# Mutating a nanobody against a surface-adhesin E family protein

The target is a surface-adhesin E family protein from Paraburkholderia dipogonis.

Target sequence: MIKLAITLTLVGATQLAHAAEWELYSRGSDMSVFVATDRIVRNGDYVETWQKFIYDKPQRTGKKPYNYSIDQITVYCNPAGYALRLHSITYYTKGGNSVDSISGDGPWENIVPDSIAEGVVTRVCRQ

Starting nanobody, numbered sequentially along the chain: QVQLQESGGGLVQPGGSLRLSCAASGTTLSNYFLGWYRQAPGKERELVASIIFNGSTNYAESVEGRFTISRDNVKNTLYLQMNSLKPEDTAMYYCRDYFRDSWGQGTQVTVSS

In silico complex, binder last:
Amino acid sequence: MIKLAITLTLVGATQLAHAAEWELYSRGSDMSVFVATDRIVRNGDYVETWQKFIYDKPQRTGKKPYNYSIDQITVYCNPAGYALRLHSITYYTKGGNSVDSISGDGPWENIVPDSIAEGVVTRVCRQ
Amino acid sequence: QVQLQESGGGLVQPGGSLRLSCAASGTTLSNYFLGWYRQAPGKERELVASIIFNGSTNYAESVEGRFTISRDNVKNTLYLQMNSLKPEDTAMYYCRDYFRDSWGQGTQVTVSS
């Protein structure tokens, strides 16, 4: 069966045309934080998705300026104790060019009241 | 609630060293994203150094090679080692826990010419 080659071109074109749907979930002192509500993958109590930090002013990583970052995250959606961990951060210029990226699984961080991350629970965890 | 407290500031001669500390009470410092900022009189607050969840660090160009950010998870303390201090390093220094959007009260560093 040779139809497998057809799917690569169609999937690629579809992915390039399909921007993530970013929903604001938190506002810090100098940035806004969004979650990709259309890129959610669920595995039991664990929800994998992406978050975006948009900064009020350009930031720097070394000498390189950046305007936003996109992080790969997992949210633990258990009412006994919500938590979040990061898997990667990619830094971007305003024009969308990647400047730098950092990967490696972070530790679980408890989502506490009044933290930046508290709003993600209502956006990605089932009520 | 996270409450952050800086210490270790003071008056030092050019070329000298200081180590700043930031401790949390009420909970632990997050491992997500921690940073040191500074603000000199009449200037905007600027990021000096940051450390993220995998231990990777980032520095402002003006301090790279002279300052080192680190975290001690046992003591629940964030550090900024400042070597080869210059008069332009004079500022109020603040620690920040980005995950909680928490700031310290600041500690003054003065480098006398």
């Amino acid at each position: 069966m040779i139809k497998l080659a057809i799917t690569l071109t169609l999937v690629g074109a579809t992915q390039l045309a399909h921007a993530a749907e970013w929903e604001l979930y938190s506002r810090g002192s100098d940035m806004s934080v969004f979650v990709a509500t259309d890129r959610i993958v669920r595995n039991g109590d664990y929800v994998e998705t992406w978050q975006k930090f948009i900064y009020d002013k350009p930031q720097r990583t070394g000498k390189k300026p950046y305007n936003y970052s996109i992080d790969q995250i997992t949210v633990y959606c258990n009412p006994a104790g919500y938590a979040l961990r990061l898997h990667s951060i990619t830094y971007y210029t305003k024009g969308g060019n990647s400047v730098d990226s950092i990967s490696g699984d972070g530790p679980w961080e408890n989502i506490v009241p009044d933290s930046i991350a508290e709003g993600v629970v209502t956006r990605v965890c089932r009520q | 609630q996270v409450q952050l407290q800086e210490s270790g500031g003071g008056l030092v001669q050019p070329g000298g060293s200081l180590r700043l500390s930031c401790a949390a009470s009420g909970t632990t410092l997050s491992n997500y994203f921690l940073g040191w900022y500074r603000q000199a009189p009449g200037k905007e607050r600027e990021l000096v150094a940051s450390i993220i969840f995998n231990g990777s660090t980032n520095y402002a160009e003006s301090v790279e090679g002279r300052f080192t950010i680190s975290r001690d998870n046992v003591k629940n303390t964030l550090y900024l080692q400042m070597n080869s201090l210059k008069p332009e390093d004079t500022a109020m220094y603040y620690c920040r826990d980005y995950f909680r959007d928490s700031w310290g009260q600041g500690t003054q560093v003065t480098v006398s010419s």

All structures and binding effects here are model predictions, so experiments could tell a different story.

## Threonine 28 to phenylalanine, asparagine 31 to leucine, phenylalanine 99 to tryptophan

What do a greasier CDR1 loop and a larger ring in CDR3 do for the binder?

Result: The variant ranks better and becomes the current lead. Trp99 keeps the backbone hydrogen bond to target Ile116 and the contact with Ala117, while also reaching target Leu84 and Leu86. Leu31, like the asparagine, rests against target Pro107 and bonds through its backbone to Glu109. Position 28 has no lasting partner before or after. Covering the leucines may explain the gain, but no mutation is tested alone.

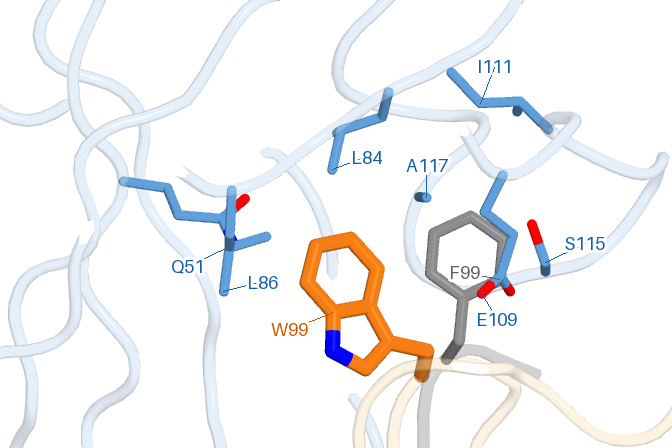
Phenylalanine 99 (gray) to tryptophan (orange), with target residues including Leu84, Leu86 and Ala117 in blue. Here and below, any dashes link polar atoms that lie close in one sampled model; the text follows the consensus of the predictions, so the two can differ.

## Arginine 96 to asparagine, tryptophan 99 to serine

How does CDR3 fare with two smaller, neutral, polar side chains?

Result: This variant is expected to be a far weaker binder. In the current lead, Arg96 forms a salt bridge with target Asp30 and Trp99 covers a hydrophobic patch. The variant cannot be placed reliably, but neither replacement seems equipped to take over those roles.

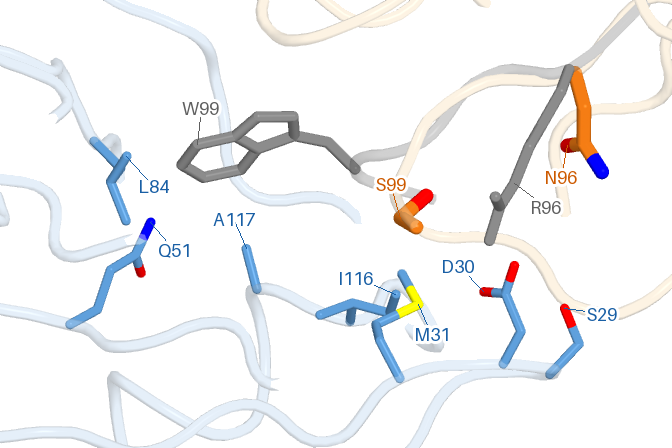
Arginine 96 to asparagine and tryptophan 99 to serine, overlaid on the earlier pose near target Asp30, Leu84 and Ala117.

## Leucine 31 to phenylalanine, asparagine 54 to glutamate

What follows from adding a ring to CDR1 and a negative charge to CDR2?

Result: The pair is predicted to be very harmful. Binder Leu31 lies against target Pro107, while Asn54 only grazes target Ile102. The ring might crowd the proline, or the charge might sit poorly beside isoleucine; without a trustworthy bound structure, both remain guesses.

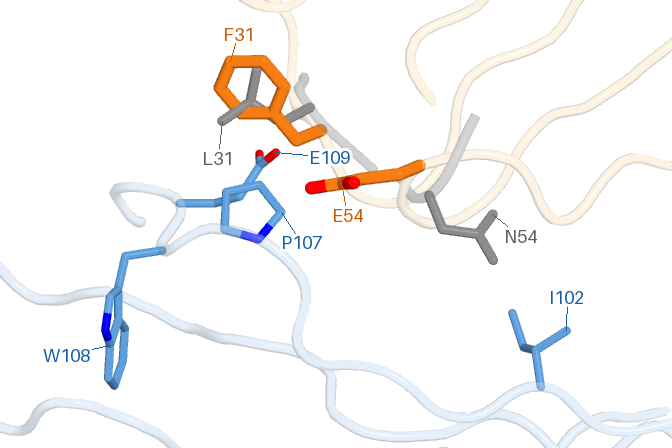
Leucine 31 to phenylalanine and asparagine 54 to glutamate, with target Ile102, Pro107 and Glu109.

## Tyrosine 32 to leucine, tryptophan 99 to phenylalanine, arginine 100 to lysine

What if two aromatic residues shrink while one positive residue replaces another?

Result: The variant ranks worse. Leu32 still touches target Leu86 and Glu109 but lacks the tyrosine's hydrogen bonds to the backbone of target Leu86 and Pro107. Phe99 trades target Leu86 for Glu109. Lys100 preserves the arginine's salt bridge to target Glu109, so the aromatic changes are the likelier causes.

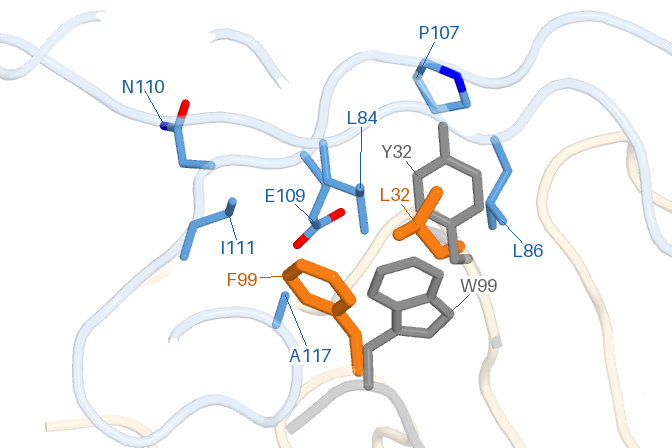
Tyrosine 32 to leucine and tryptophan 99 to phenylalanine, with target Leu84, Leu86 and Glu109.

## Arginine 96 to isoleucine

Does a branched hydrocarbon suit this CDR3 position?

Result: The mutation is computed to be strongly unfavorable. No dependable binding arrangement emerges. Isoleucine cannot reproduce the arginine's salt bridge to target Asp30, and since nothing else is mutated, that pairing probably helps anchor the loop.

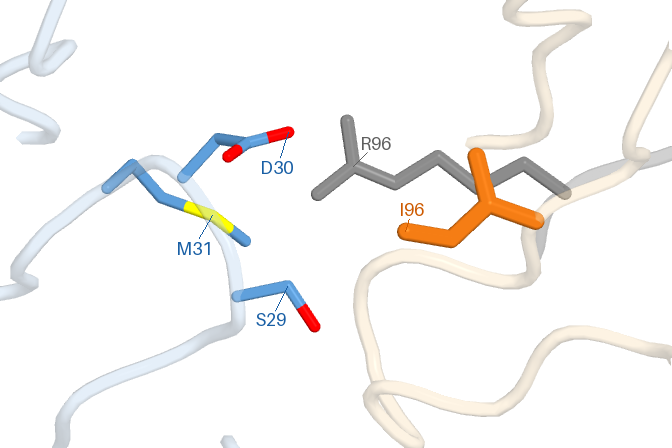
Arginine 96 to isoleucine, with target Ser29, Asp30 and Met31.

## Leucine 31 to asparagine, asparagine 58 to serine, tryptophan 99 to phenylalanine

What happens when two starting residues return alongside a shorter side chain in CDR2?

Result: A weaker binder is expected. Asn31 adds a hydrogen bond to target Glu109, but Phe99 loses target Leu84, Leu86 and the backbone bond to Ile116. Ser58 holds the backbone of target Gly62 while releasing Arg60 and Thr61, and binder Tyr32 changes partners. The losses appear to outweigh the gains.

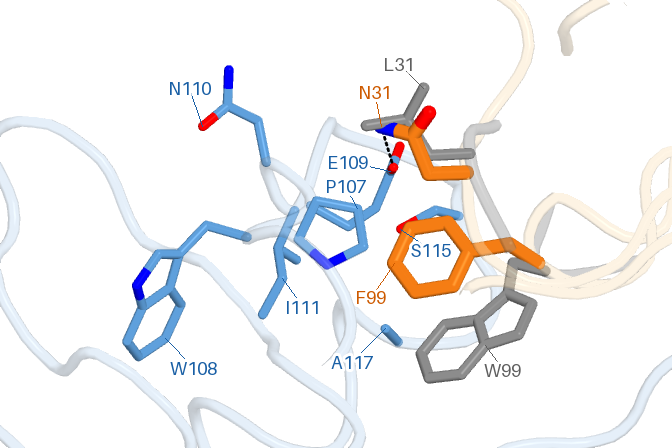
Leucine 31 to asparagine and tryptophan 99 to phenylalanine, with target Pro107, Glu109 and Ala117.

## Phenylalanine 53 to isoleucine, aspartate 101 to histidine

How does the binder respond to a branched residue in CDR2 and a polar ring in CDR3?

Result: It ranks far worse. In the current lead, binder Phe53 meets target Ile89, Gly106 and Pro107, and Asp101 hydrogen bonds to target Ser29. Histidine removes a negative charge near target Asp30, yet any relief seems insufficient. The variant's placement is too uncertain to show which contacts fail.

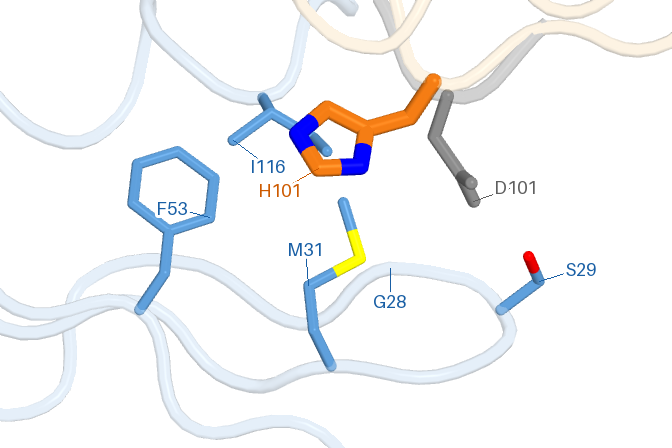
Aspartate 101 to histidine, superimposed on the earlier pose near target Gly28, Ser29 and Ile116.

## Asparagine 58 to glutamate, tyrosine 98 to valine

What comes of an acid in CDR2 and a smaller residue in CDR3?

Result: The pair is predicted to be helpful, and this variant becomes the current lead. Glu58 exchanges the asparagine's bonds to the backbone of target Arg60 and Gly62 for a hydrogen bond to Thr61, despite lying near the like-charged target Asp100. Val98, like the tyrosine, only skims the surface. Elsewhere, binder Phe53 gains target His87 and Ser88, while Tyr32 loses its bond to target Leu86. The benefit may come from this resettling and cannot be assigned to either mutation.

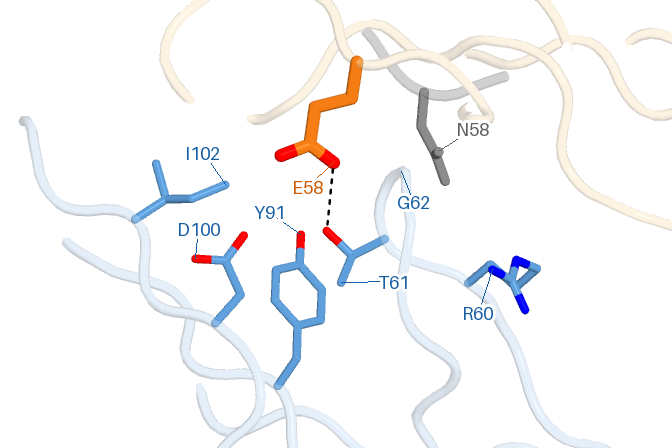
Asparagine 58 to glutamate, with target Arg60, Thr61, Gly62 and Asp100.

## Arginine 100 to glutamate

What does reversing a charge in CDR3 do?

Result: The reversal is computed to be favorable and joins the current lead. Arg100 only brushes target Val112 and Ser115, whereas Glu100 settles against target Ser115 and Ile116 and hydrogen bonds to the backbone of Ile116 and Ala117. These two residues lie at the start of a helix, where free backbone NH groups typically welcome a carboxylate, a plausible reason for the gain. Binder Phe28 also now reaches target Val112, and Tyr32 bonds to target Ser69.

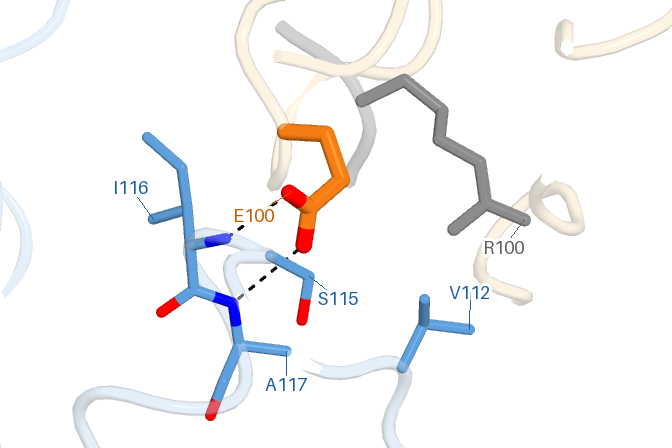
Arginine 100 to glutamate, with target Ser115, Ile116 and Ala117.

## Valine 98 to phenylalanine

How does a ring fare where valine makes only glancing contact?

Result: The variant ranks far worse. Val98 skirts target Met31 and Tyr55, while Phe98 presses against target Met31 and Phe53. However, the binder shifts, separating Phe28 from target Val112 and Tyr32 from target Phe53 and Ser69. The extra local contact seems to cost the wider fit.

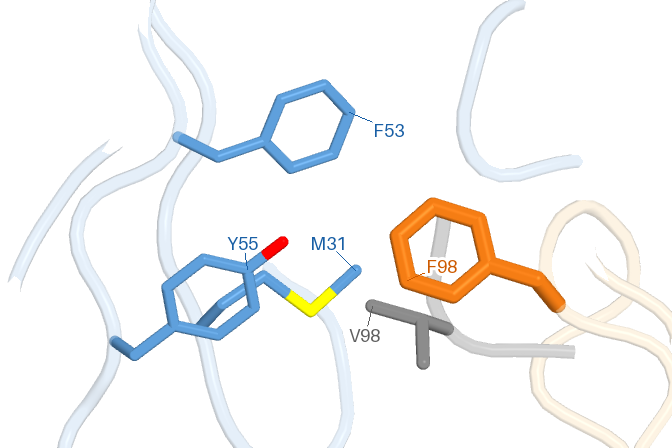
Valine 98 to phenylalanine, with target Met31, Phe53 and Tyr55.

## Phenylalanine 28 to arginine, tryptophan 99 to phenylalanine

What is the effect of a positive charge in CDR1 with a smaller ring in CDR3?

Result: Together they are predicted to be harmful. Arg28 gives up the contact with target Val112. In the current lead, Trp99 hydrogen bonds to target Tyr25 and nestles among Gln51, Phe53, Leu84 and Ala117; phenylalanine keeps only target Phe53 and Ala117. Its smaller surface and missing ring NH probably contribute, and binder Glu100 also loses its bond to target Ile116.

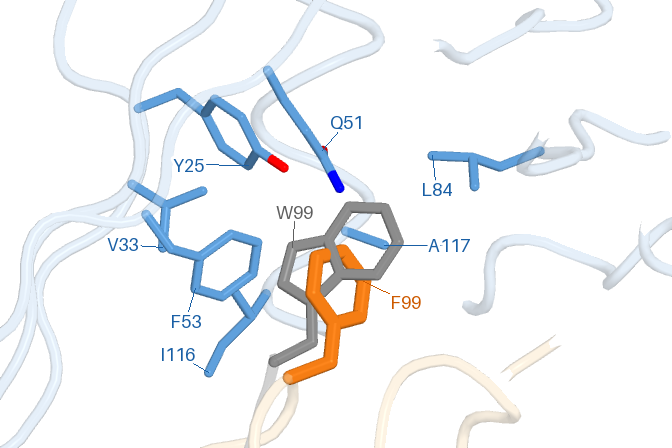
Tryptophan 99 to phenylalanine, with target Tyr25, Gln51, Phe53 and Leu84.

## Arginine 96 to lysine

How do two positive side chains compare here?

Result: Lysine is expected to give a much weaker binder. The salt bridge to target Asp30 disappears, leaving a faint touch on Ser29, and binder Tyr32 loses contacts with target Ser69, Asp71 and Ile89. Charge alone appears insufficient: arginine's longer reach and flat, forked tip may be what engages the aspartate.

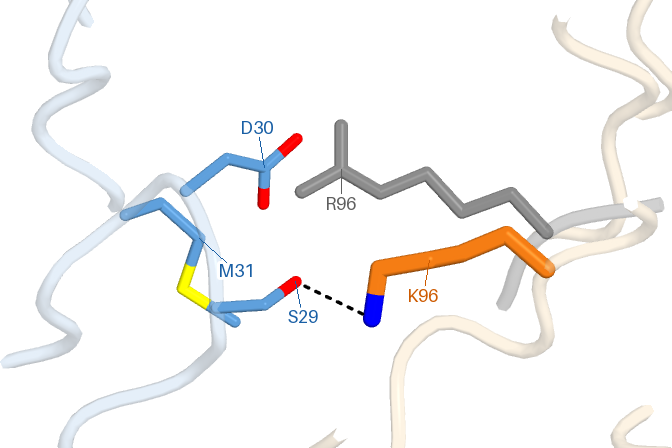
Arginine 96 to lysine, with target Ser29, Asp30 and Met31.

## Tyrosine 32 to tryptophan, glutamate 100 to lysine

What if a CDR1 ring grows and position 100 turns positive again?

Result: The combination is computed to be highly unfavorable. Tyr32 hydrogen bonds to target Ser69 and Asp71; Trp32 makes neither bond and lies against target Leu84, Leu86, Pro107 and Glu109. Lys100 leaves the helix backbone for a salt bridge with target Glu109. The new contacts apparently cannot replace the lost hydrogen bonds, though each mutation's share is unknown.

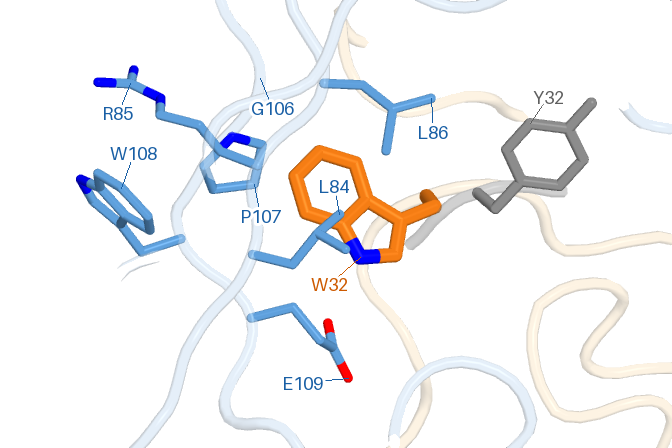
Tyrosine 32 to tryptophan, with target Leu84, Leu86, Pro107 and Glu109.

## Aspartate 101 to leucine

What happens when an acid close to target Asp30 becomes nonpolar?

Result: This variant ranks far worse. Asp101 hydrogen bonds to both the side chain and backbone of target Ser29. Leu101 can hold that serine only through its own backbone, and it swaps target Met31 for Ile116. Binder Phe28 and Tyr32 lose contacts too. The aspartate's bonds seem worth more than any repulsion from its like-charged neighbor costs.

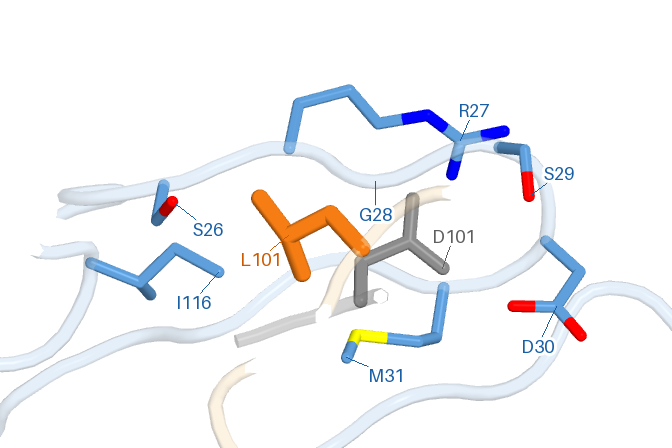
Aspartate 101 to leucine, with target Gly28, Ser29, Asp30 and Ile116.

## Phenylalanine 28 to threonine, asparagine 54 to methionine, tryptophan 99 to isoleucine

How do branched residues serve in place of two rings, with methionine added to CDR2?

Result: Much weaker binding is predicted. Thr28 no longer reaches target Val112, and of the tryptophan's partners Ile99 retains only target Phe53. Met54, like the asparagine, stays at the fringe near target Gly104. The losses at position 99 are the likeliest cause, although the mutations are not separated.

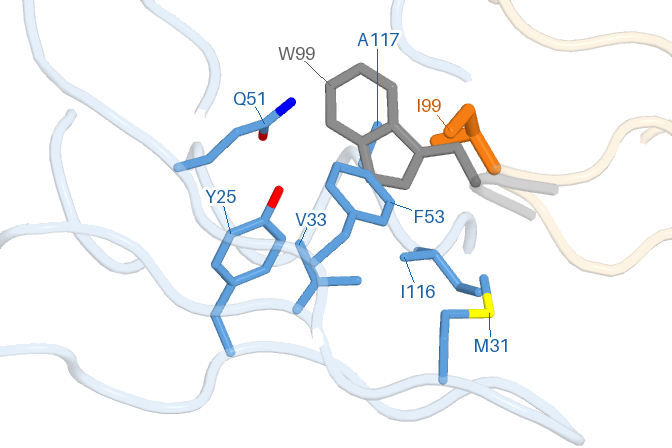
Tryptophan 99 to isoleucine, with target Tyr25, Gln51, Phe53 and Ala117.

## Phenylalanine 53 to isoleucine

What does this hydrophobic exchange in CDR2 do on its own?

Result: It is predicted to be severely harmful. Binder Phe53 spreads across the target's strand residues Leu86, His87, Ser88, Ile89 and Ile102. Ile53 finds no stable partner, and the binder moves, breaking the bond from Tyr32 to target Ser69. This surface appears to need a broad ring as well as hydrophobicity.

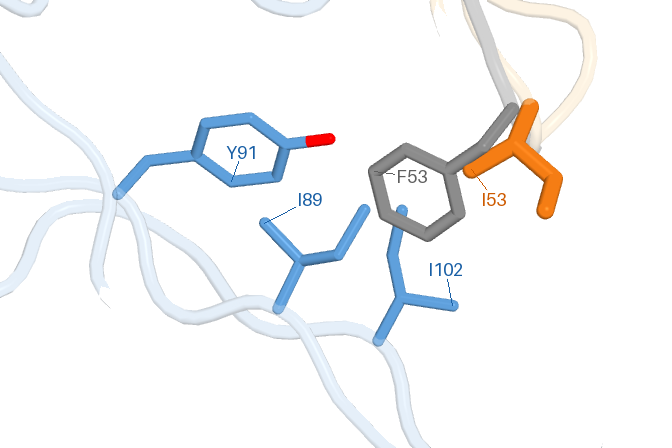
Phenylalanine 53 to isoleucine, with the old binder overlaid on the new pose near target Ile89, Tyr91 and Ile102.

## Tyrosine 32 to valine, tryptophan 99 to leucine, aspartate 101 to isoleucine

How does the interface take to aliphatic side chains at these three positions?

Result: The variant ranks far below the current lead. It has no credible bound position, so its contacts cannot be read. None of the new side chains can hydrogen bond, which presumably sacrifices the links from Tyr32 to target Ser69 and Asp71, Trp99 to target Tyr25, and Asp101 to target Ser29.

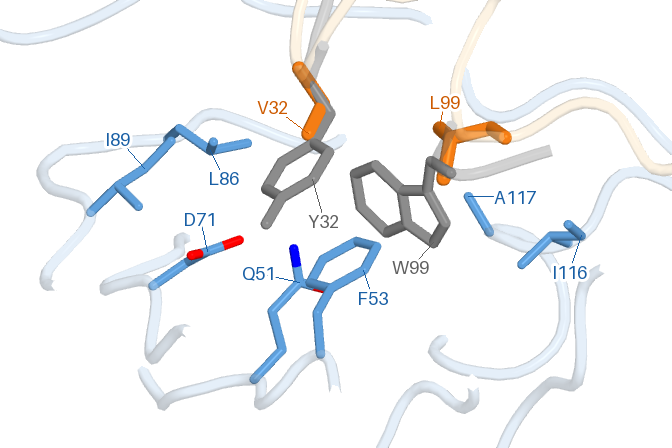
Tyrosine 32 to valine and tryptophan 99 to leucine, with target Phe53, Asp71, Leu86 and Ala117.

## What this target wants from a binder

The best design overall is the variant that introduces Glu100, which also carries Phe28, Leu31, Glu58, Val98 and Trp99. It ranks far better than the start, with moderate confidence in its predicted interface.

Final sequence: QVQLQESGGGLVQPGGSLRLSCAASGTFLSLYFLGWYRQAPGKERELVASIIFNGSTEYAESVEGRFTISRDNVKNTLYLQMNSLKPEDTAMYYCRDVWEDSWGQGTQVTVSS

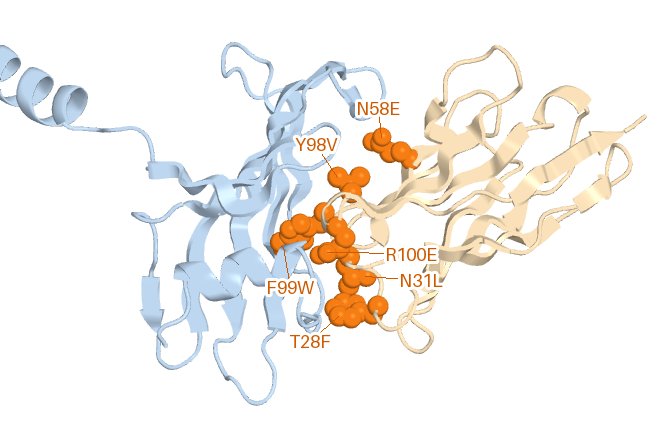
The final complex, with the target pale blue, the binder pale orange and side chains that differ from the start as orange spheres.

The predictions favor an aromatic residue in each binder loop: Phe53 across the target's strands, Tyr32 bonding to target Ser69 and Asp71, and Trp99 reaching target Tyr25, Phe53 and Leu84. Of these, only binder Phe53 is tested alone.

They also favor specific polar groups in CDR3: arginine at 96 for target Asp30, glutamate at 100 for the helix backbone at target Ile116 and Ala117, and aspartate at 101 for target Ser29. With less direct support, hydrophobic Phe28 and Leu31 suit target Val112 and Pro107, and Glu58 suits target Thr61.

The computed outcomes argue against shrinking the central rings, placing bulky phenylalanine at 98, or making the polar anchors greasy. Even substitutions that look conservative, such as lysine at 96 or isoleucine at binder position 53, are predicted to weaken binding greatly.